# Fitting a helical minibinder to a phage connector protein

A protein surface that mixes greasy and charged side chains poses two problems at once: a binder must cover the nonpolar patches while leaving the polar groups with water or suitable partners. The site considered here, on a phage gp6-like head-tail connector protein from Bacilli, is such a surface. It consists mainly of a helix bearing leucine, isoleucine and alanine among polar residues, followed by a basic tail.

Target sequence: MNLNEELLPSVKGTLGVTWTHRDKDILEMIDEGIAFLESRASPLYFSFDDKNNVARSSRKLLKEYCRYAWAGTAAYFENDYRSDILNLQITAASFERSRPK

Starting binder, 84 residues: MTEFERALERMKNGDAEDLQKLVEAILRVLSDSSPDFLGEVAQLLGKAAKKAGNFTDSQRAMLWGLQERLATVYAEQVREERAQ

Modelled complex:
């Protein structure tokens, strides 16, 4: 199962969606959200198999990105979450520092 | 660290009078600071920025600018440290 498909149920829960006929659109939003967040903070982790604070923070921000995109307001996401995105960059750098080489 | 610790205490107590001095002091030492120091300061500033209700719009913009600069320098230093 690819990462976007793994994340789909969690994102659908945030959106309040129980049906499946627009799953392709939501998967596309997930892909766009991951790309956006990685362009601002890297390296990131998103899988539920990643048991670290970067992954928890990344998933939280991804769900908020998708909520904005679902409402047609994705353009406002970066400014509204500027401090949180910067905190994610710092958290990701700290995690990289702690990883075994 | 003494200058940073003093300024941080003022921010915790809602005294933003010296915020500009704090920003200028941190910028002066960025290139000479260790990753331990930069990581700690960046995390503390990020928490302070989330409590921005105690700050004016101008003060919040200064905190965001500093946070952005620190995050960039910190990430670069971590990459360099790991490449050794």
């Amino acid at each position: 199962m690819n990462l976007n498909e793994e994340l789909l149920p969690s994102v659908k829960g945030t959106l309040g969606v129980t049906w499946t006929h627009r799953d392709k659109d939501i998967l596309e939003m997930i892909d766009e959200g991951i790309a956006f967040l990685e362009s601002r903070a890297s390296p990131l982790y998103f899988s539920f198999d990643d048991k670290n604070n970067v992954a928890r923070s990344s998933r939280k921000l991804l769900k908020e990105y998708c909520r904005y995109a679902w409402a047609g307001t994705a353009a406002y996401f970066e400014n509204d979450y500027r401090s949180d995105i910067l905190n994610l960059q710092i958290t990701a750098a700290s995690f990289e520092r702690s990883r075994p080489k | 660290m003494t200058e940073f610790e003093r300024a941080l205490e003022r921010m915790k107590n809602g005294d933003a009078e010296d915020l500009q001095k704090l920003v200028e002091a941190i910028l002066r030492v960025l290139s000479d600071s260790s990753p331990d120091f930069l990581g700690e300061v960046a995390q503390l500033l990020g928490k302070a920025a989330k409590k921005a209700g105690n700050f004016t719009d101008s003060q919040r913009a200064m905190l965001w600018g500093l946070q952005e600069r620190l995050a960039t320098v910190y990430a670069e230093q971590v990459r360099e440290e790991r490449a050794q």

All structures here are computed, and every verdict on binding comes from prediction rather than measurement.

The binder meets the target with its third and fourth helices. Each step makes one or two replacements in the template, the best design so far, and is judged against it.

## The periphery and the hydrophobic patch

The first step, S33P, alters a binder loop residue with no lasting hold on the target. The replacement is predicted to be harmful. Proline makes no stable contact either, and binder Q67 loses its hydrogen bond to target S83. A stiffer loop may shift the helices, though the contacts do not establish this.

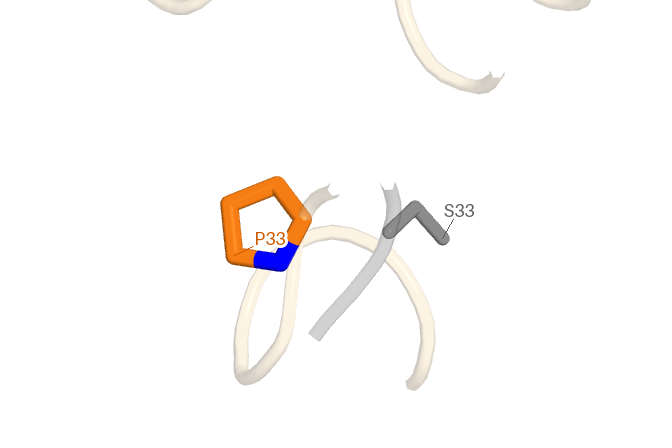
S33P, with no target residue near enough to draw; in the close-ups, old side chains are gray, new ones orange and target residues blue. Each close-up shows one of several predicted models, with close polar atoms joined by dashes; a bond that most other predictions lack is treated as absent in the text.

Next comes Q20E/W64F. Binder Q20 has no steady target partner, while W64 lies against target R82. Predicted affinity increases, and the pair enters the template. E20 remains out of contact, whereas F64 rests on both R82 and S83 of the target; the salt bridge from binder K50 to target D84 disappears. The smaller ring may fit better, but neither replacement is tested alone.

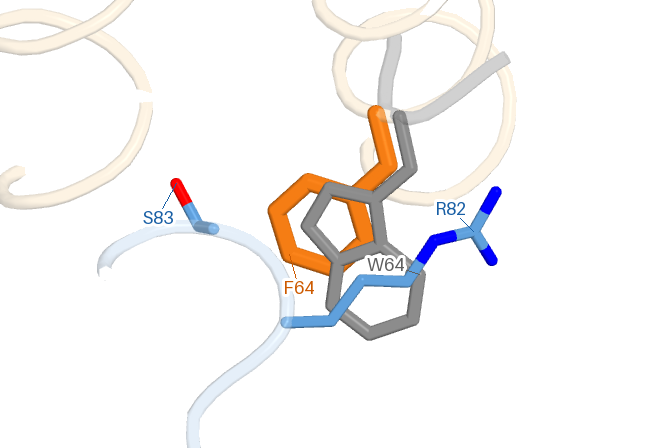
W64F beside target R82 and S83.

A42L enlarges a side chain in the binder's third helix that touches target I90. This is predicted to improve binding and is carried forward. Leucine still meets I90, and binder F64 now reaches target L86. Binder Q67 gives up its hydrogen bonds to target S83 and N87, and binder Y74 leaves I90. Fuller burial of the nonpolar patch probably outweighs these losses.

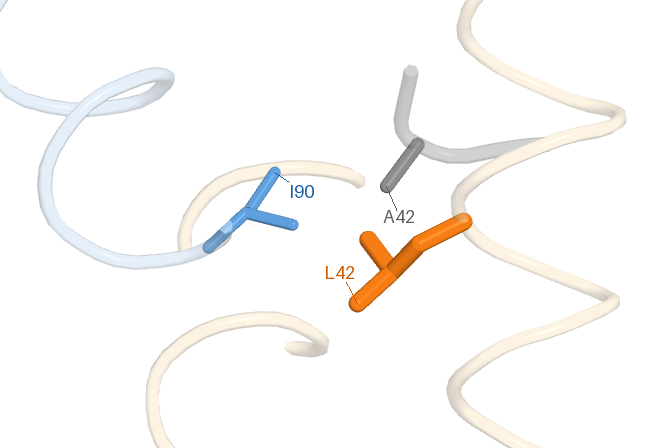
A42L beside target I90.

## Along the target helix and into its tail

E68L/V78S changes two residues of the binder's fourth helix. In the template, E68 forms a salt bridge with target R82, and V78 nestles against target A93, E96 and R97. Predicted affinity decreases sharply, and the variant has no reliable docked arrangement. Leucine cannot pair with arginine, and serine offers little nonpolar surface, so either change could be responsible.

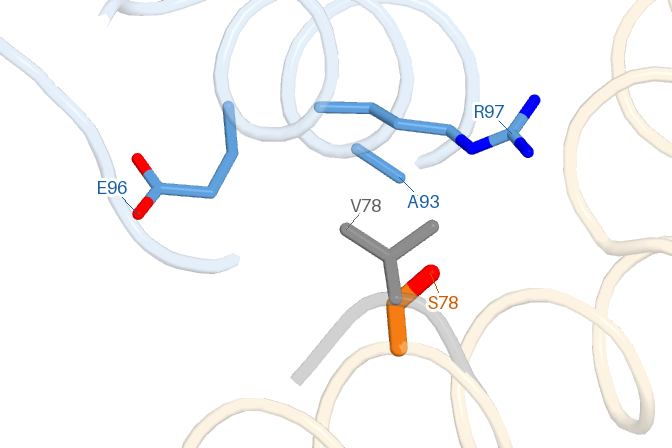
V78S with target A93, E96 and R97, the variant overlaid on the earlier design's pose.

In the binder's third helix, P35K replaces a proline that leans on target R97. The step is predicted to be very harmful. The binder can no longer be placed with confidence, leaving no new contacts to inspect. Loss of the compact, rigid ring is a plausible cause, and a positive charge beside arginine may add to the cost.

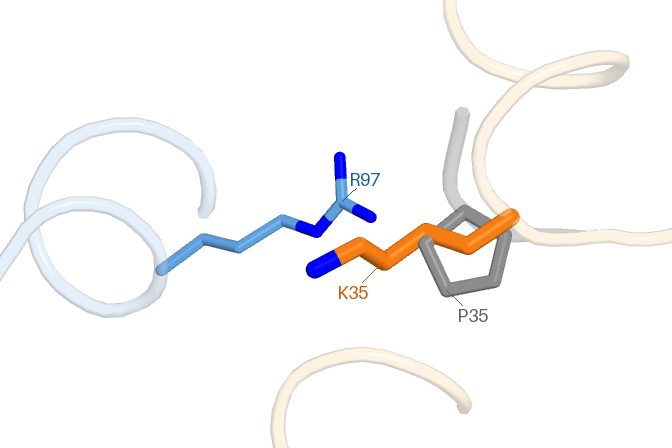
P35K with target R97, the variant overlaid on the earlier design's pose.

Binder A71 sits against target Q89 and I90, and A71T gives it an extra methyl and a hydroxyl. The replacement is predicted to impair binding. Threonine keeps those neighbors and also touches target L86, so additional contact need not mean a better fit. Its branched side chain may crowd this spot, and it suits a helix less well than alanine.

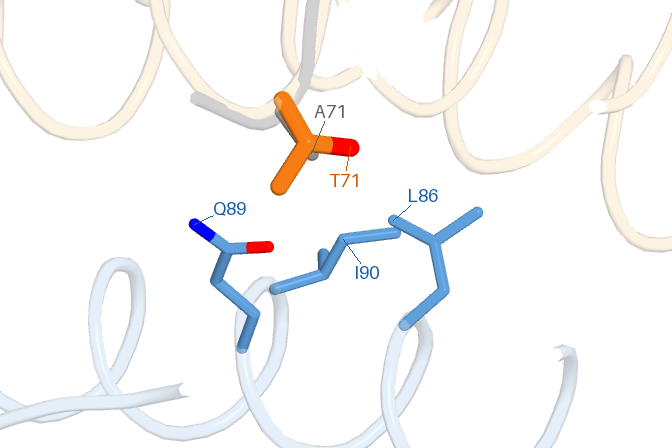
A71T among target L86, Q89 and I90.

F64R/R82Y alters both ends of the binder's long contact surface. Binder F64 covers target R82, S83 and L86. Binder R82 lies along target E96, R99 and K101, with a salt bridge to E96 and hydrogen bonds to the backbone of E96, R99 and P100. A large decrease in affinity is predicted, and no dependable pose emerges. The new arginine would bring like charge to target R82, while tyrosine could hardly reproduce the bonding to the tail. Their separate costs are unknown.

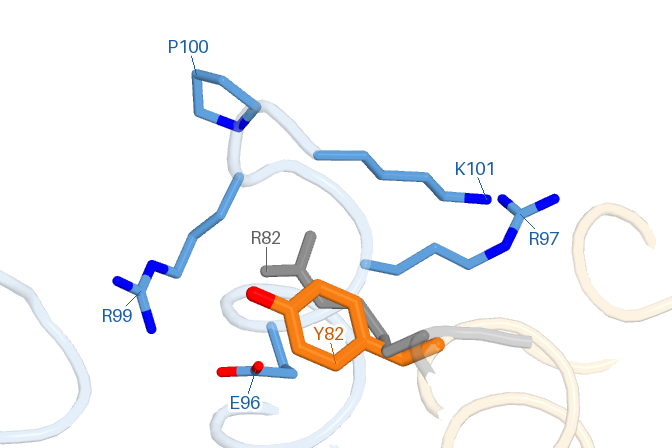
R82Y with target E96, R97, R99, P100 and K101.

A75Q lengthens a binder residue that only grazes target Q89 and A93. It is predicted to be helpful and joins the template. Glutamine packs against target Q89 and hydrogen-bonds to both Q89 and S42, while binder E81 gains packing on target R97. The amide apparently spans a gap that alanine is too short to fill, linking the target helix to a neighboring loop.

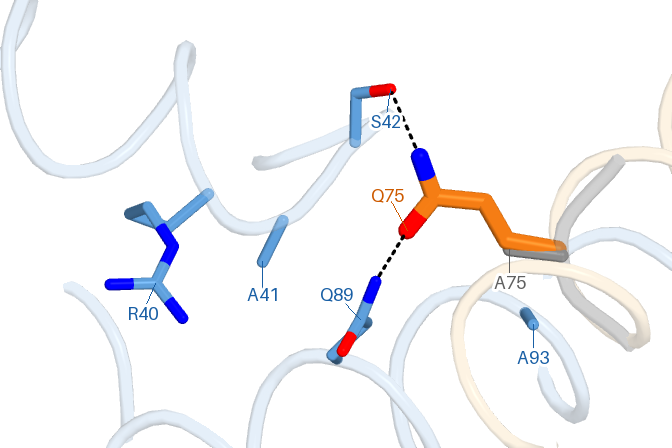
A75Q with target R40, A41, S42, Q89 and A93.

## The supporting framework and the contact helix

Q59E places a negative charge at a position in the binder's fourth helix that has no regular contact with the target. Predicted affinity decreases, so glutamine stays. Glutamate finds no target partner either, and the contacts offer no explanation.

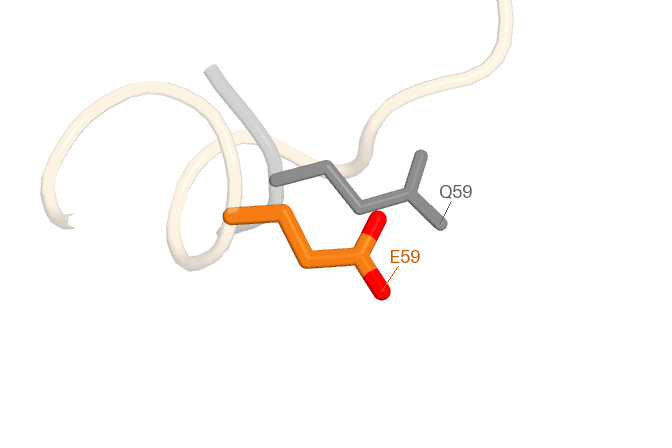
Q59E, with no target residue near enough to draw.

L22A shortens a residue in the binder's second helix, also without a target partner. This is predicted to be harmful. Alanine remains out of contact, although binder R82 gains packing on target K101. Removing a leucine may loosen the binder's own fold, a cost that interface contacts would not reveal.

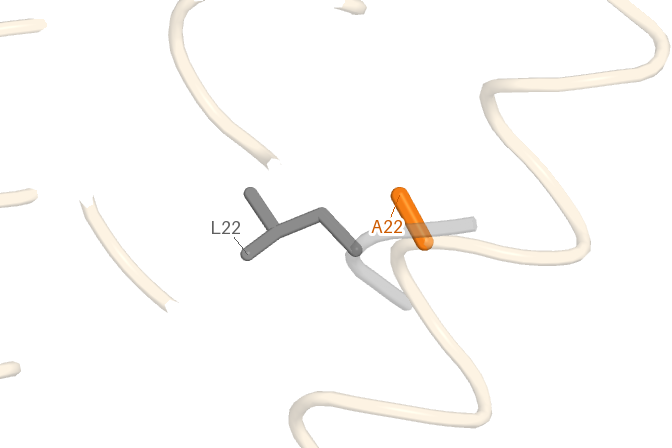
L22A, with the old binder overlaid on the new pose and no target residue near enough to draw.

The next step is E24M/Y74F. Binder E24 makes no steady contact, whereas Y74 packs against target A93 and S94 and hydrogen-bonds to S94. The pair is predicted to impair binding severely. M24 gains no partner, and F74 keeps the packing but lacks the hydrogen bond. Binder V78 also loses contact with target A93, and binder E81 no longer packs on target R97. The tyrosine hydroxyl may help seat this stretch of helix, but this step alone cannot separate the replacements.

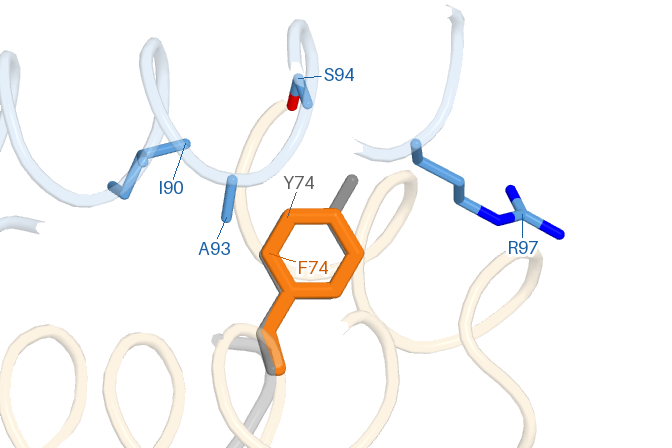
Y74F with target I90, A93, S94 and R97.

E24M is then made by itself, exchanging the same noncontacting glutamate while Y74 stays. Predicted affinity decreases, though less than for the pair. Methionine again has no stable contact, and binder R82 picks up packing on target K101, neither of which explains the decline. The comparison suggests that Y74F adds a penalty of its own, probably through the missing bond to target S94.

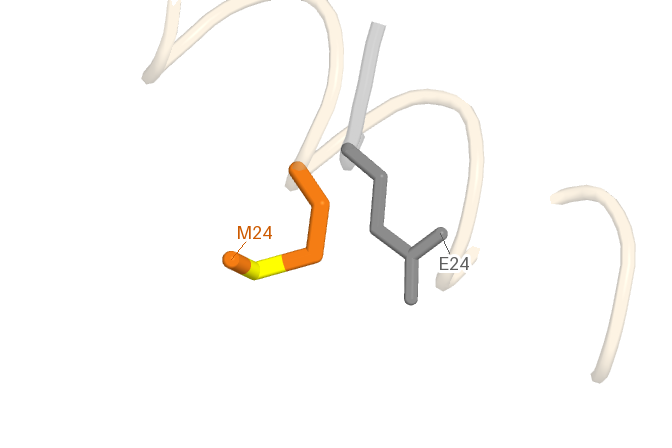
E24M, with no target residue near enough to draw.

## Around target Q89 and R97

D36N/Q75I changes two polar contacts: the salt bridge from binder D36 to target R97, and the hydrogen bonds from binder Q75 to target S42 and Q89. The combination is predicted to be harmful. N36 holds R97 by a hydrogen bond only, and I75 merely packs on Q89. Binder Q67, A71 and Y74 lose their packing on target L86, Q89 and S94, respectively, although binder Q84 gains a backbone hydrogen bond to target K101. Either weakened polar contact could contribute.

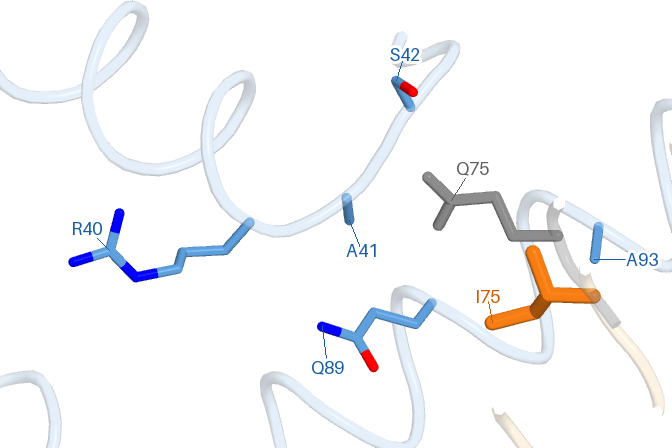
Q75I with target R40, A41, S42, Q89 and A93.

Q75L replaces the same hydrogen-bonding glutamine, this time leaving binder D36 intact. The prediction is that it impairs binding. Leucine packs on target Q89 without bonding to it or to S42, and the same packing losses recur along the helix. New contacts from binder Y74 to target R97 and from binder Q84 to target K101 do not compensate. Since alanine, leucine and the isoleucine variant all trail glutamine, the position seems to need polar bonding as well as reach.

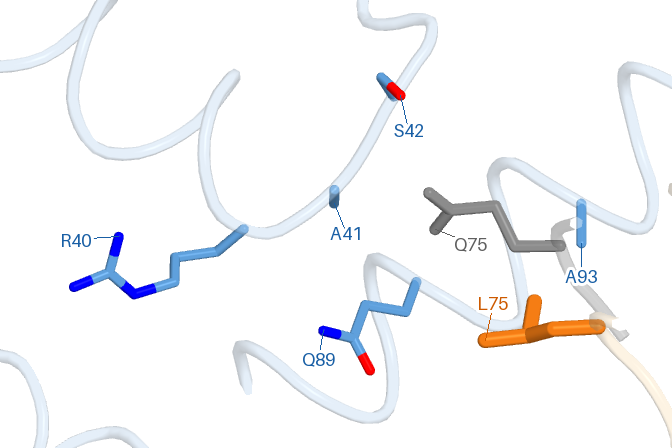
Q75L with target R40, A41, S42, Q89 and A93.

P35N puts a neutral amide in place of the binder proline that rests on target R97. Predicted affinity decreases greatly. Asparagine makes no steady contact, binder E81 stops packing on R97, and binder Q75 loses its bond to target S42, although binder E68 gains contact with target L86. Positive charge therefore cannot explain both results at position 35. Proline's packing, or its shaping of the start of the helix, is the likelier common factor.

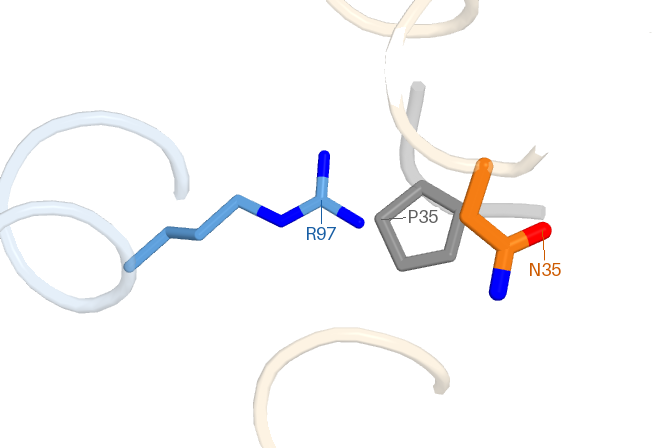
P35N beside target R97.

V78P replaces the binder valine that contacts target A93, E96 and R97. It is predicted to be very harmful, and no trustworthy pose is found. Proline lacks a backbone NH and probably distorts the helix at this position, besides removing valine's fit. Both variants lacking V78 fare badly, though neither isolates the value of its packing.

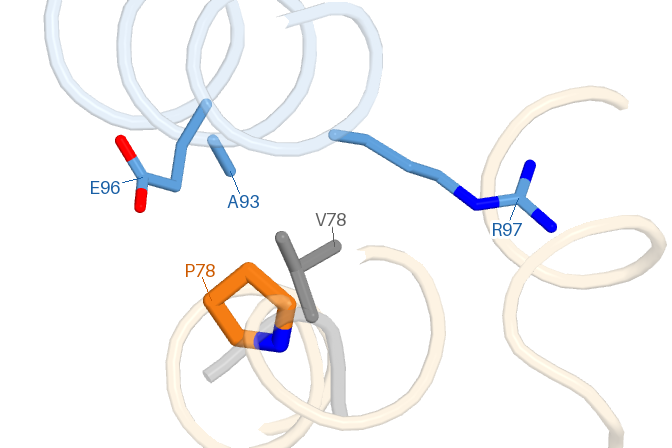
V78P with target A93, E96 and R97, the variant overlaid on the earlier design's pose.

## The assembled interface

The best design carries Q20E, A42L, W64F and A75Q. It is predicted to bind far better than the starting design, and its interface is modelled with confidence.

Final sequence: MTEFERALERMKNGDAEDLEKLVEAILRVLSDSSPDFLGEVLQLLGKAAKKAGNFTDSQRAMLFGLQERLATVYQEQVREERAQ

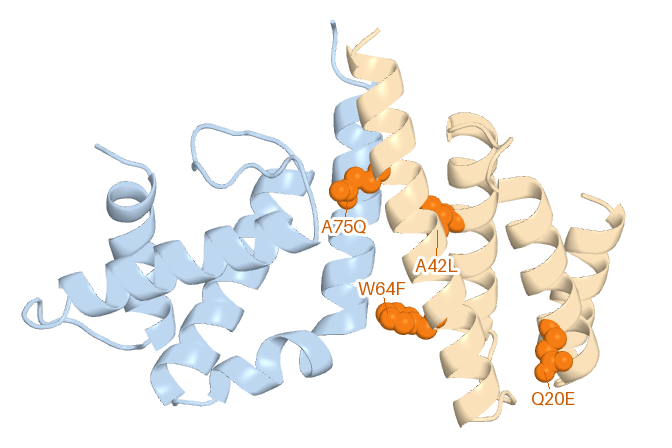
The final complex, with the target pale blue, the binder pale orange and side chains that differ from the start as orange spheres.

The predictions favor nonpolar cover for target L86 and I90, supplied by binder F64 and L42, with a small alanine at binder position 71. Beside this patch they favor polar side chains that reach specific partners: binder Q75 to target S42 and Q89, and binder Y74 to target S94. Binder T72 also hydrogen-bonds to Q89, though its contribution is untested.

Toward the tail, the favored design surrounds target R97 with packing from binder P35 and V78 and negative charge from binder D36 and E81. Binder R82 engages target E96 and the tail's backbone, while binder E68 pairs with target R82 at the other end. The evidence for binder D36, E68 and R82 comes only from paired replacements, and E81 is never varied.

The predictions argue against replacing hydrogen-bonding groups with purely nonpolar ones, enlarging position 71 to threonine, removing P35, or putting proline within the contact helix. They also favor keeping binder L22, E24, S33 and Q59, since a residue need not touch the target to influence predicted binding.